Biochemist: What is the target, and where does the binder sit?

Structural biologist: It is a transporter-binding protein of the phospholipid transport system in Sphaerotilus, possibly just one domain of it. The binder, a nanobody, covers a helical face, the neighboring strands and the loops between them. Every structure and binding effect we discuss is inferred by computation, not observed.

Biochemist: The target sequence is: MPAMQLPARITVREASAAVRTLASELARQPAGAVVDVDASGLQQFDSSALAVLVDLHRQAAAGGRSLHIDGLPRRLGELARVYGVADLVSSGRQPGGGQGAA

The starting nanobody, numbered straight along its chain, is: EVQLVESGGGQVETGGSLRLSCQASGSVSSILLMAWFRQRPGKEREFVATINSGTGATTYGSSVKGRFTISRDNAKSTVYLQMNSLKPEDTAVYYCYANQLFSRSWGQGTQVTVSS

Predicted starting complex, target first:
């Protein structure tokens, strides 16, 4: 039973609104919750969807919560792997360099 | 990947104290949050305490607030749970938990038994 669901579309156009909506839902979860997020409904996305997810993870941790993402689209998982490796190689010290959903 | 090993569990009388430790190893620099959960007999696993890996901010479950303290030693990648004023209802298996961007890790658990 997922506590949250990703919308069908998260591209650069939707990213800010998606963060605001999902962060609001996240803030209603119990303290300490491991929040299950159903990503299986996400159909259209670009790399900004990763930025949304990173931002949500950071907001969850700031509020003493954590996320568990289920049903991540295969293509987005591939993108996350590429960005994860690239981020480690290129920065080392600039996690979430303010790009994503802001 | 992160591996978590708990220690410090045992048996103690009501009103006593115990200190649990959780040693993290592996990809520890990517941990966003560490936490303690517990599973009481016949109950679902429940939240006990969290500590934010970046800020050090803590959050507690209502049943343990004021009695339990979560803390960490950054140099050793270790998180602690100091449990004071223990009650029989604190009897449970205590699990260490770590959350990363797309994964999570649970320890094997350590038994705490509080006798009346």
């Amino acid at each position: 039973m997922p506590a949250m669901q990703l919308p069908a579309r998260i591209t650069v156009r939707e990213a800010s609104a998606a963060v605001r909506t999902l962060a609001s839902e996240l803030a209603r979860q119990p303290a300490g919750a491991v929040v299950d997020v159903d990503a299986s409904g996400l159909q259209q996305f670009d790399s900004s969807a990763l930025a949304v997810l990173v931002d949500l993870h950071r907001q969850a941790a700031a509020g003493g919560r954590s996320l568990h993402i289920d049903g991540l689209p295969r293509r987005l998982g591939e993108l996350a792997r590429v960005y994860g490796v690239a981020d480690l190689v290129s920065s080392g010290r600039q996690p979430g360099g303010g790009q994503g959903a802001a | 990947e992160v591996q978590l090993v708990e220690s410090g569990g045992g048996q103690v009388e009501t009103g006593g104290s115990l200190r649990l430790s959780c040693q993290a190893s592996g990809s520890v620099s990517s941990i966003l949050l560490m936490a303690w959960f517990r599973q009481r007999p016949g109950k679902e696993r429940e939240f006990v305490a969290t500590i934010n890996s970046g800020t050090g901010a803590t959050t507690y479950g209502s049943s343990v607030k004021g009695r339990f303290t979560i803390s960490r030693d950054n140099a050793k990648s270790t998180v602690y749970l100091q449990m004071n004023s223990l009650k029989p209802e604190d009897t449970a298996v205590y699990y260490c938990y770590a959350n990363q961007l797309f994964s999570r890790s649970w320890g094997q658990g350590t038994q705490v038994t509080v006798s009346s």

How do they meet?

Structural biologist: The nanobody's CDR1 lies against target H57, A61 and G64, and CDR2 also reaches A61 and G64. CDR3 spans the helices and the strand from S66 to H68, while framework F37 and F47 meet target V34, A31 and G32. Every replacement is in the nanobody, and each mutant is compared with the parent, the best design so far.

Biochemist: What does R104E do?

Structural biologist: It is expected to hurt badly. R104 in CDR3 rests against target H68, and with glutamate the complex cannot be placed reliably. A shorter, negative side chain may fit poorly there, with target D36 nearby.

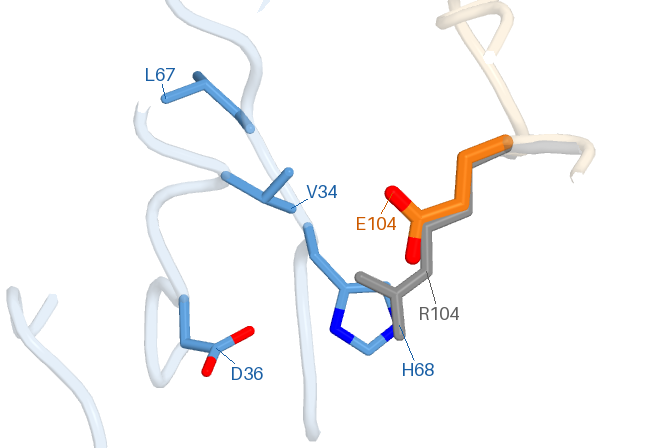
R104E on the parent's pose near target D36 and H68, with the old side chain gray, the new one orange and target residues blue. The close-ups each come from a single predicted structure, whose polar contacts are dashed; the description keeps to bonds found in a majority of the models.

Biochemist: And S29R?

Structural biologist: That is expected to help, and it becomes the parent. In CDR1, S29 has no stable contact, and arginine only grazes target S91. The pose moves, however: nanobody F102 gains target L50 and V54 and takes over from L101 a backbone hydrogen bond to target H57. The benefit may be indirect.

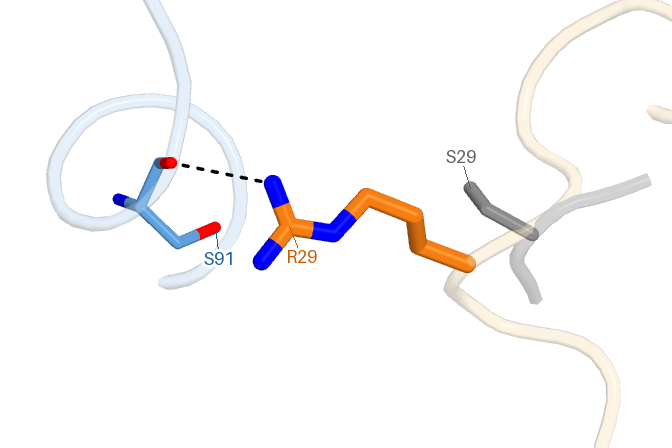
S29R beside target S91.

Biochemist: What about N52S+S103G?

Structural biologist: The pair is expected to hurt severely. In CDR2, position 52 loses its hydrogen bond to the backbone of target A61; in CDR3, neither residue at 103 holds a contact. The nanobody shifts, and its Y97 leaves target V34. Neither replacement can be blamed alone.

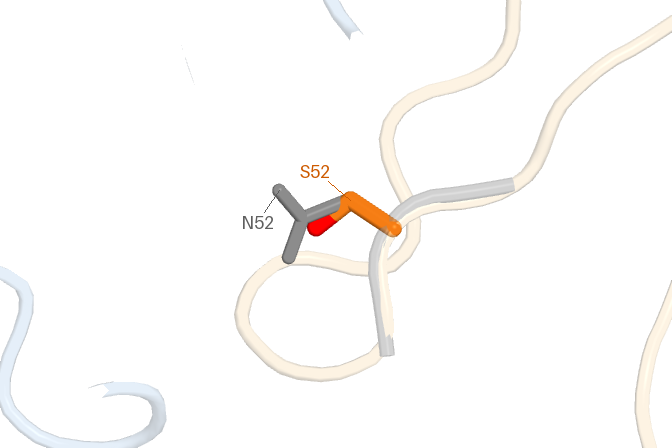
N52S, with the old binder laid onto the new pose.

Biochemist: How does N99S+Q100L fare?

Structural biologist: It too is expected to hurt a great deal. N99 in CDR3 lies against target S66 and hydrogen-bonds to the L67 backbone, whereas serine bonds to target H57 instead. Position 100 just brushes H57 either way. As the pose changes, nanobody N52 also loses its bond to target A61.

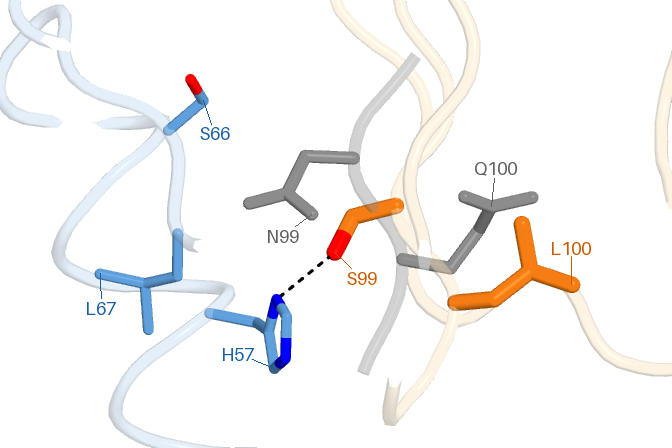
N99S+Q100L with target H57, S66 and L67.

Biochemist: And N99S by itself?

Structural biologist: It is expected to hurt, though less than the pair. Serine loses the bond to target L67 and hardly reaches S66. The pose shifts, taking nanobody F102 off target V54 and H57, and that rearrangement may be the real cost.

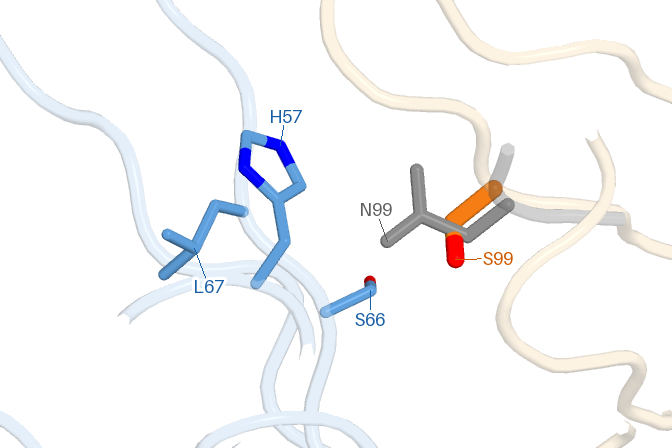
N99S with target H57, S66 and L67.

Biochemist: What happens with A57S?

Structural biologist: This one is expected to hurt. Neither residue at this CDR2 position has a lasting contact, so there is no local explanation. In the altered pose, nanobody F37 leaves target V34, and F102 gives up target V54 and H57 while gaining L72.

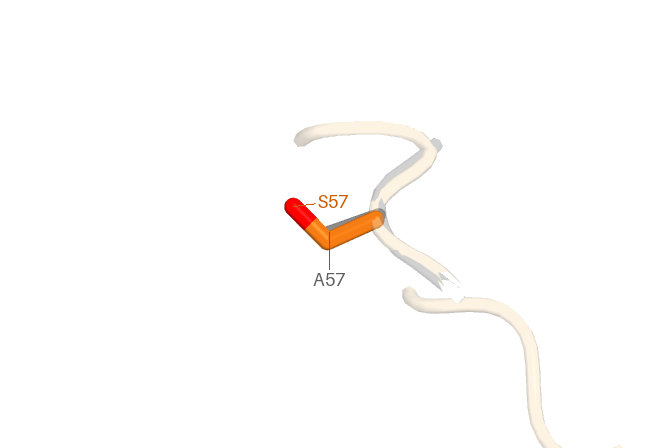
A57S, with the old binder laid onto the new pose.

Biochemist: What about L32H+L33T?

Structural biologist: Together they are expected to hurt sharply. These CDR1 leucines cover target H57, A61 and G64, and the mutant has no dependable pose. More polar side chains may cover that surface poorly, though their effects cannot be separated.

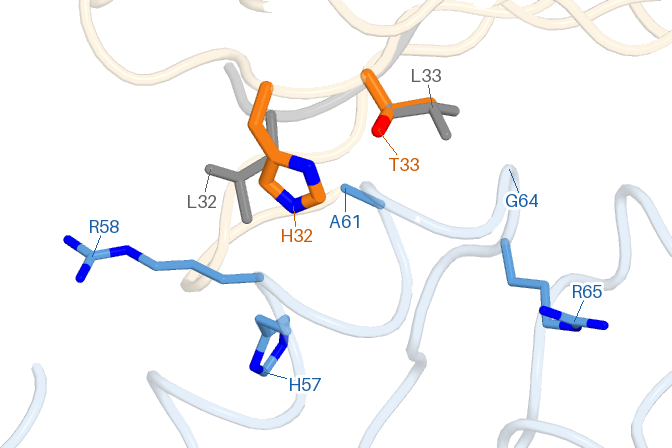
L32H+L33T on the parent's pose near target H57, A61 and G64.

Biochemist: And L32F+A57S?

Structural biologist: This is expected to help greatly, and both replacements enter the parent. Where leucine meets target H57, phenylalanine spreads across V54, H57, R58 and V89. Nanobody S57 still has no steady partner. The pose adjusts, bringing nanobody T50 and T59 against target G64, while N52 trades its bond to target A61 for simple packing. Since A57S alone is unfavorable, the ring probably supplies the gain by covering more nonpolar surface.

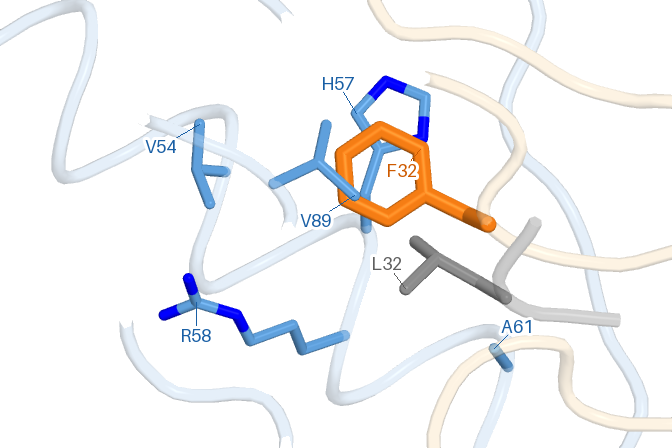
L32F among target V54, H57, R58 and V89.

Biochemist: How about L33G+G54A?

Structural biologist: The combination is expected to hurt heavily, and no convincing pose emerges. Glycine removes the side chain that L33 lays on target A61 and G64. Nanobody G54 has no regular contact, but alanine could strain CDR2, so either may contribute.

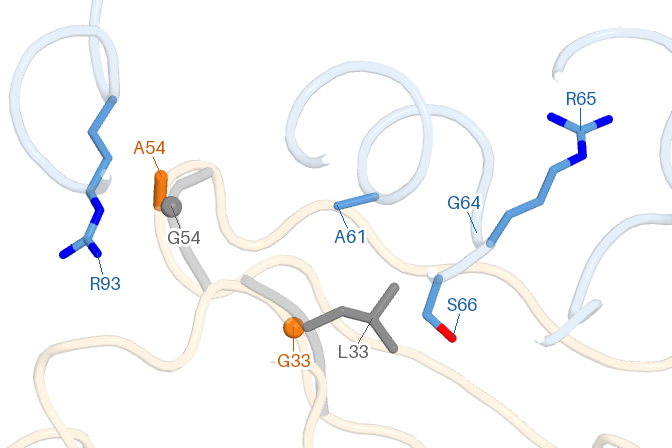
L33G+G54A on the parent's pose near target A61, G64 and R65.

Biochemist: What does G54K+F102G do?

Structural biologist: It is expected to hurt badly, leaving the placement uncertain. F102 in CDR3 now sits among target L53, I69, L72 and A80, a hydrophobic pocket that glycine would leave empty. That is a plausible cause, but the lysine in CDR2 may add to it.

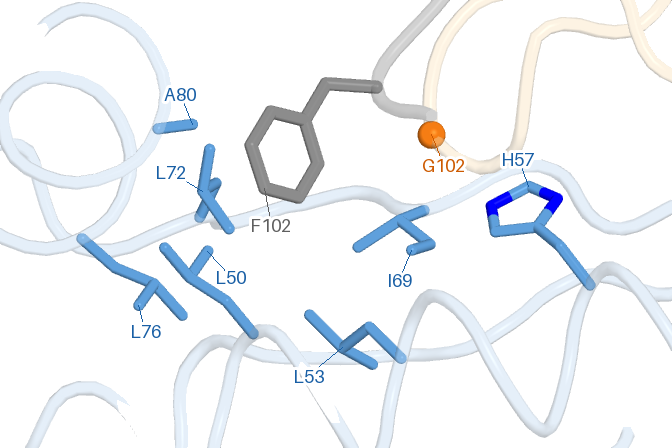
F102G on the parent's pose among target L53, I69, L72 and A80.

Biochemist: And N52M+L101Y?

Structural biologist: These are expected to hurt severely, with no trustworthy pose. Nanobody N52 rests on target A61, while L101 fits against target L53, V54 and V85 and bonds through its backbone to H57. Tyrosine may be too bulky there, or methionine too long beside A61.

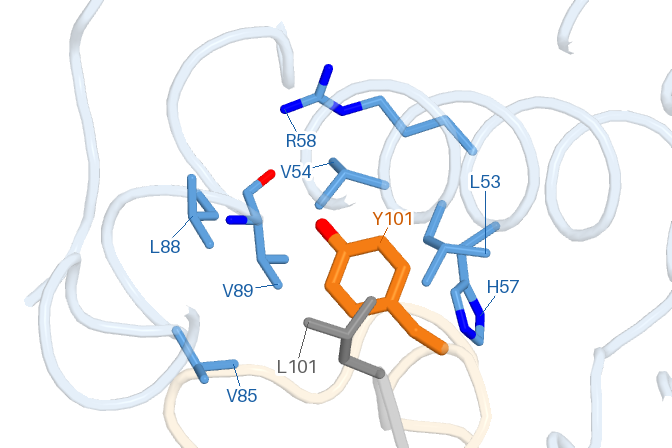
L101Y on the parent's pose near target L53, V54, H57 and V85.

Biochemist: What about R29F+F102Y?

Structural biologist: This mutant is expected to hurt a lot and cannot be positioned with confidence. In the parent, R29 touches target A102 and hydrogen-bonds to its backbone, a bond a phenylalanine side chain cannot make. Tyrosine would also bring a hydroxyl into the greasy pocket around target I69 and L72. Either could matter.

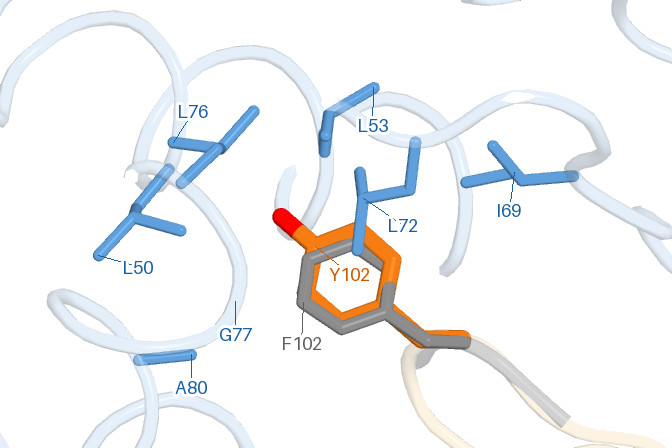
F102Y on the parent's pose among target L53, I69, L72 and A80.

Biochemist: And F32G+F102Y?

Structural biologist: Again the change is expected to hurt greatly, and the pose is unresolved. Glycine strips away the ring covering target V54, H57, R58 and V89. Tyrosine at nanobody position 102 is once more accompanied by another replacement, so its own cost stays unknown.

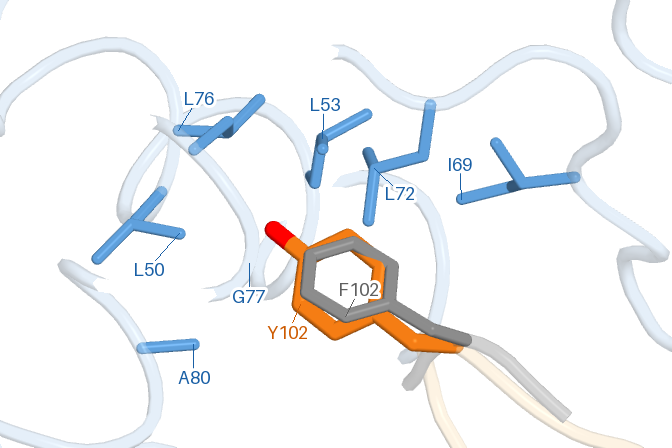
F102Y on the parent's pose near target L53, L72 and A80.

Biochemist: How does R29K+F32L compare?

Structural biologist: Conservative as it looks, it is expected to hurt considerably. Lysine loses target A102 and only skims A86. Leucine keeps target H57 and V89 and adds V85, but gives up V54 and R58; nanobody T59 also leaves target G64. This fits a preference for the ring, although the lysine may share the blame.

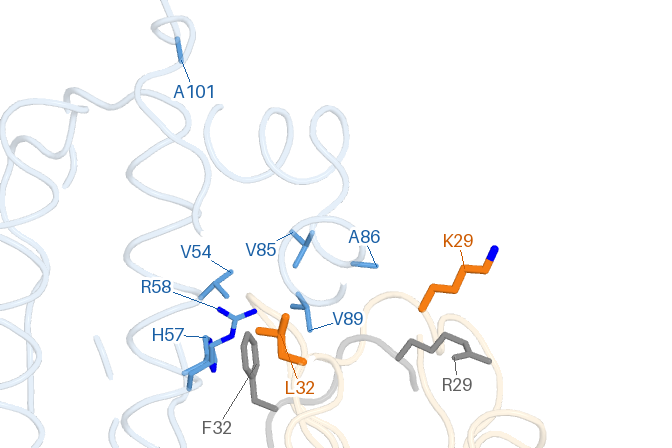
R29K+F32L with target V54, H57, R58, A86 and V89.

Biochemist: What about N52S on its own?

Structural biologist: It is expected to make little difference, so the parent stays. Serine rests on target A61 just as asparagine does, though nanobody N99 loses a hydrogen bond to target H57. This parent already lacks the bond from N52 to A61, which may be why serine suffices.

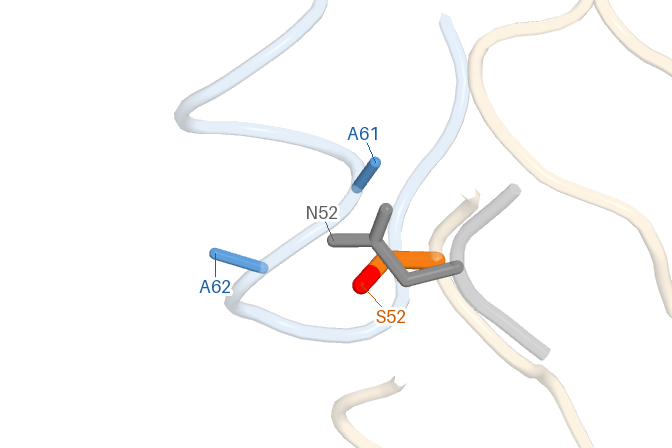
N52S beside target A61 and A62.

Biochemist: And I31H+G54R?

Structural biologist: They are expected to hurt badly, giving no reliable pose. Neither I31 in CDR1 nor G54 in CDR2 has a persistent target contact, so lost contacts do not explain it. The loops' shapes may be disturbed.

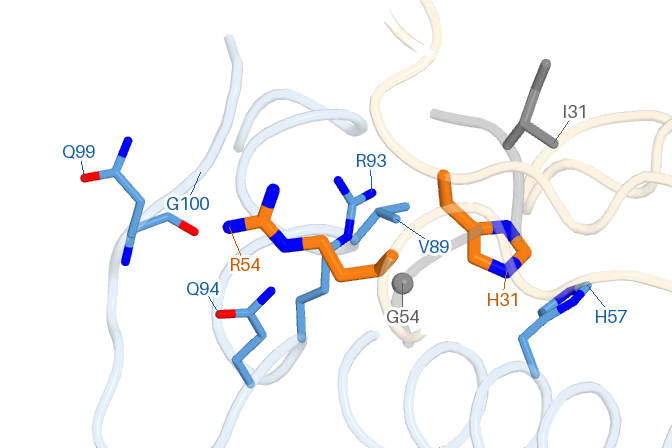
I31H+G54R on the parent's pose near target H57, V89 and R93.

Biochemist: What does I31N do?

Structural biologist: Even alone, it is expected to hurt a great deal. Asparagine gains a contact with target Y83, but the pose shifts, nanobody T59 leaves target G64, and N99 loses its bond to target H57. Isoleucine may help hold CDR1 in shape.

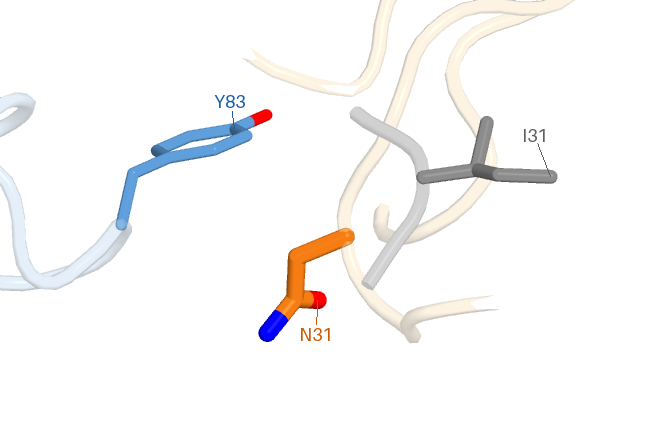
I31N beside target Y83, with the old binder laid onto the new pose.

Biochemist: And N99S in the present parent?

Structural biologist: Here it is expected to change little, and it is not kept. Serine loses the hydrogen bonds to target H57 and L67 and scarcely meets S66, while nanobody F102 gains target L50. Unlike before, the pose holds, perhaps because F32 steadies it.

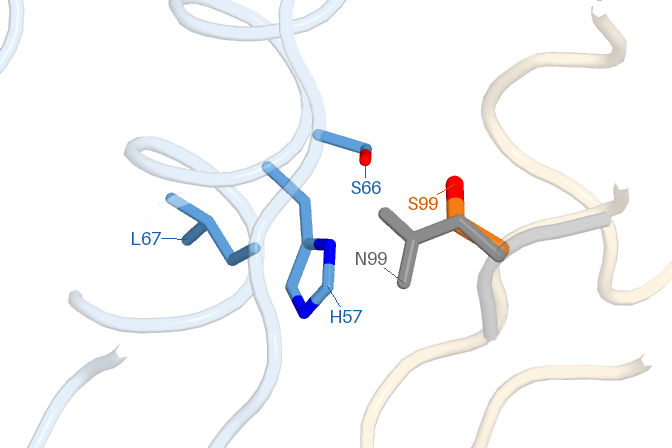
N99S with target H57, S66 and L67.

Biochemist: Which design comes out best?

Structural biologist: The one carrying S29R+L32F+A57S, which has a confidently modelled interface and is expected to bind far better than the start. Its sequence is: EVQLVESGGGQVETGGSLRLSCQASGSVRSIFLMAWFRQRPGKEREFVATINSGTGSTTYGSSVKGRFTISRDNAKSTVYLQMNSLKPEDTAVYYCYANQLFSRSWGQGTQVTVSS

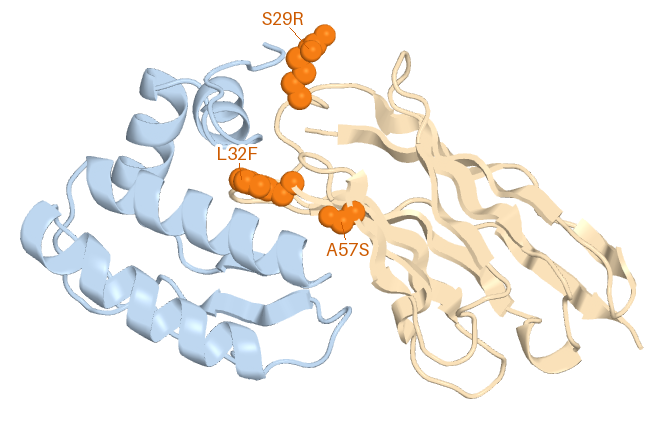
The whole final complex, target pale blue and nanobody pale orange, with side chains that differ from the start as orange spheres.

Biochemist: So what does this target want from a binder?

Structural biologist: The predictions favor broad hydrophobic coverage of its helices. The clearest case is an aromatic ring at nanobody position 32, over target V54, H57, R58 and V89. They also favor leucine at 33 against target A61 and G64, leucine at 101 against L53, V54 and V85, and phenylalanine at 102 in the pocket by I69 and L72, though those three are only varied in pairs with other replacements.

Around that core, they favor arginine at nanobody positions 29 and 104, and isoleucine at 31 despite its lack of steady contact. Nanobody F37, F47 and Y97 complete the interface but are untested. Positions 52 and 99 each tolerate serine once F32 and S57 are present, and S57 shows no benefit of its own. The predictions argue against glutamate at 104, asparagine at 31 and, more tentatively, replacing the glycine at 54 or making the core side chains smaller or more polar.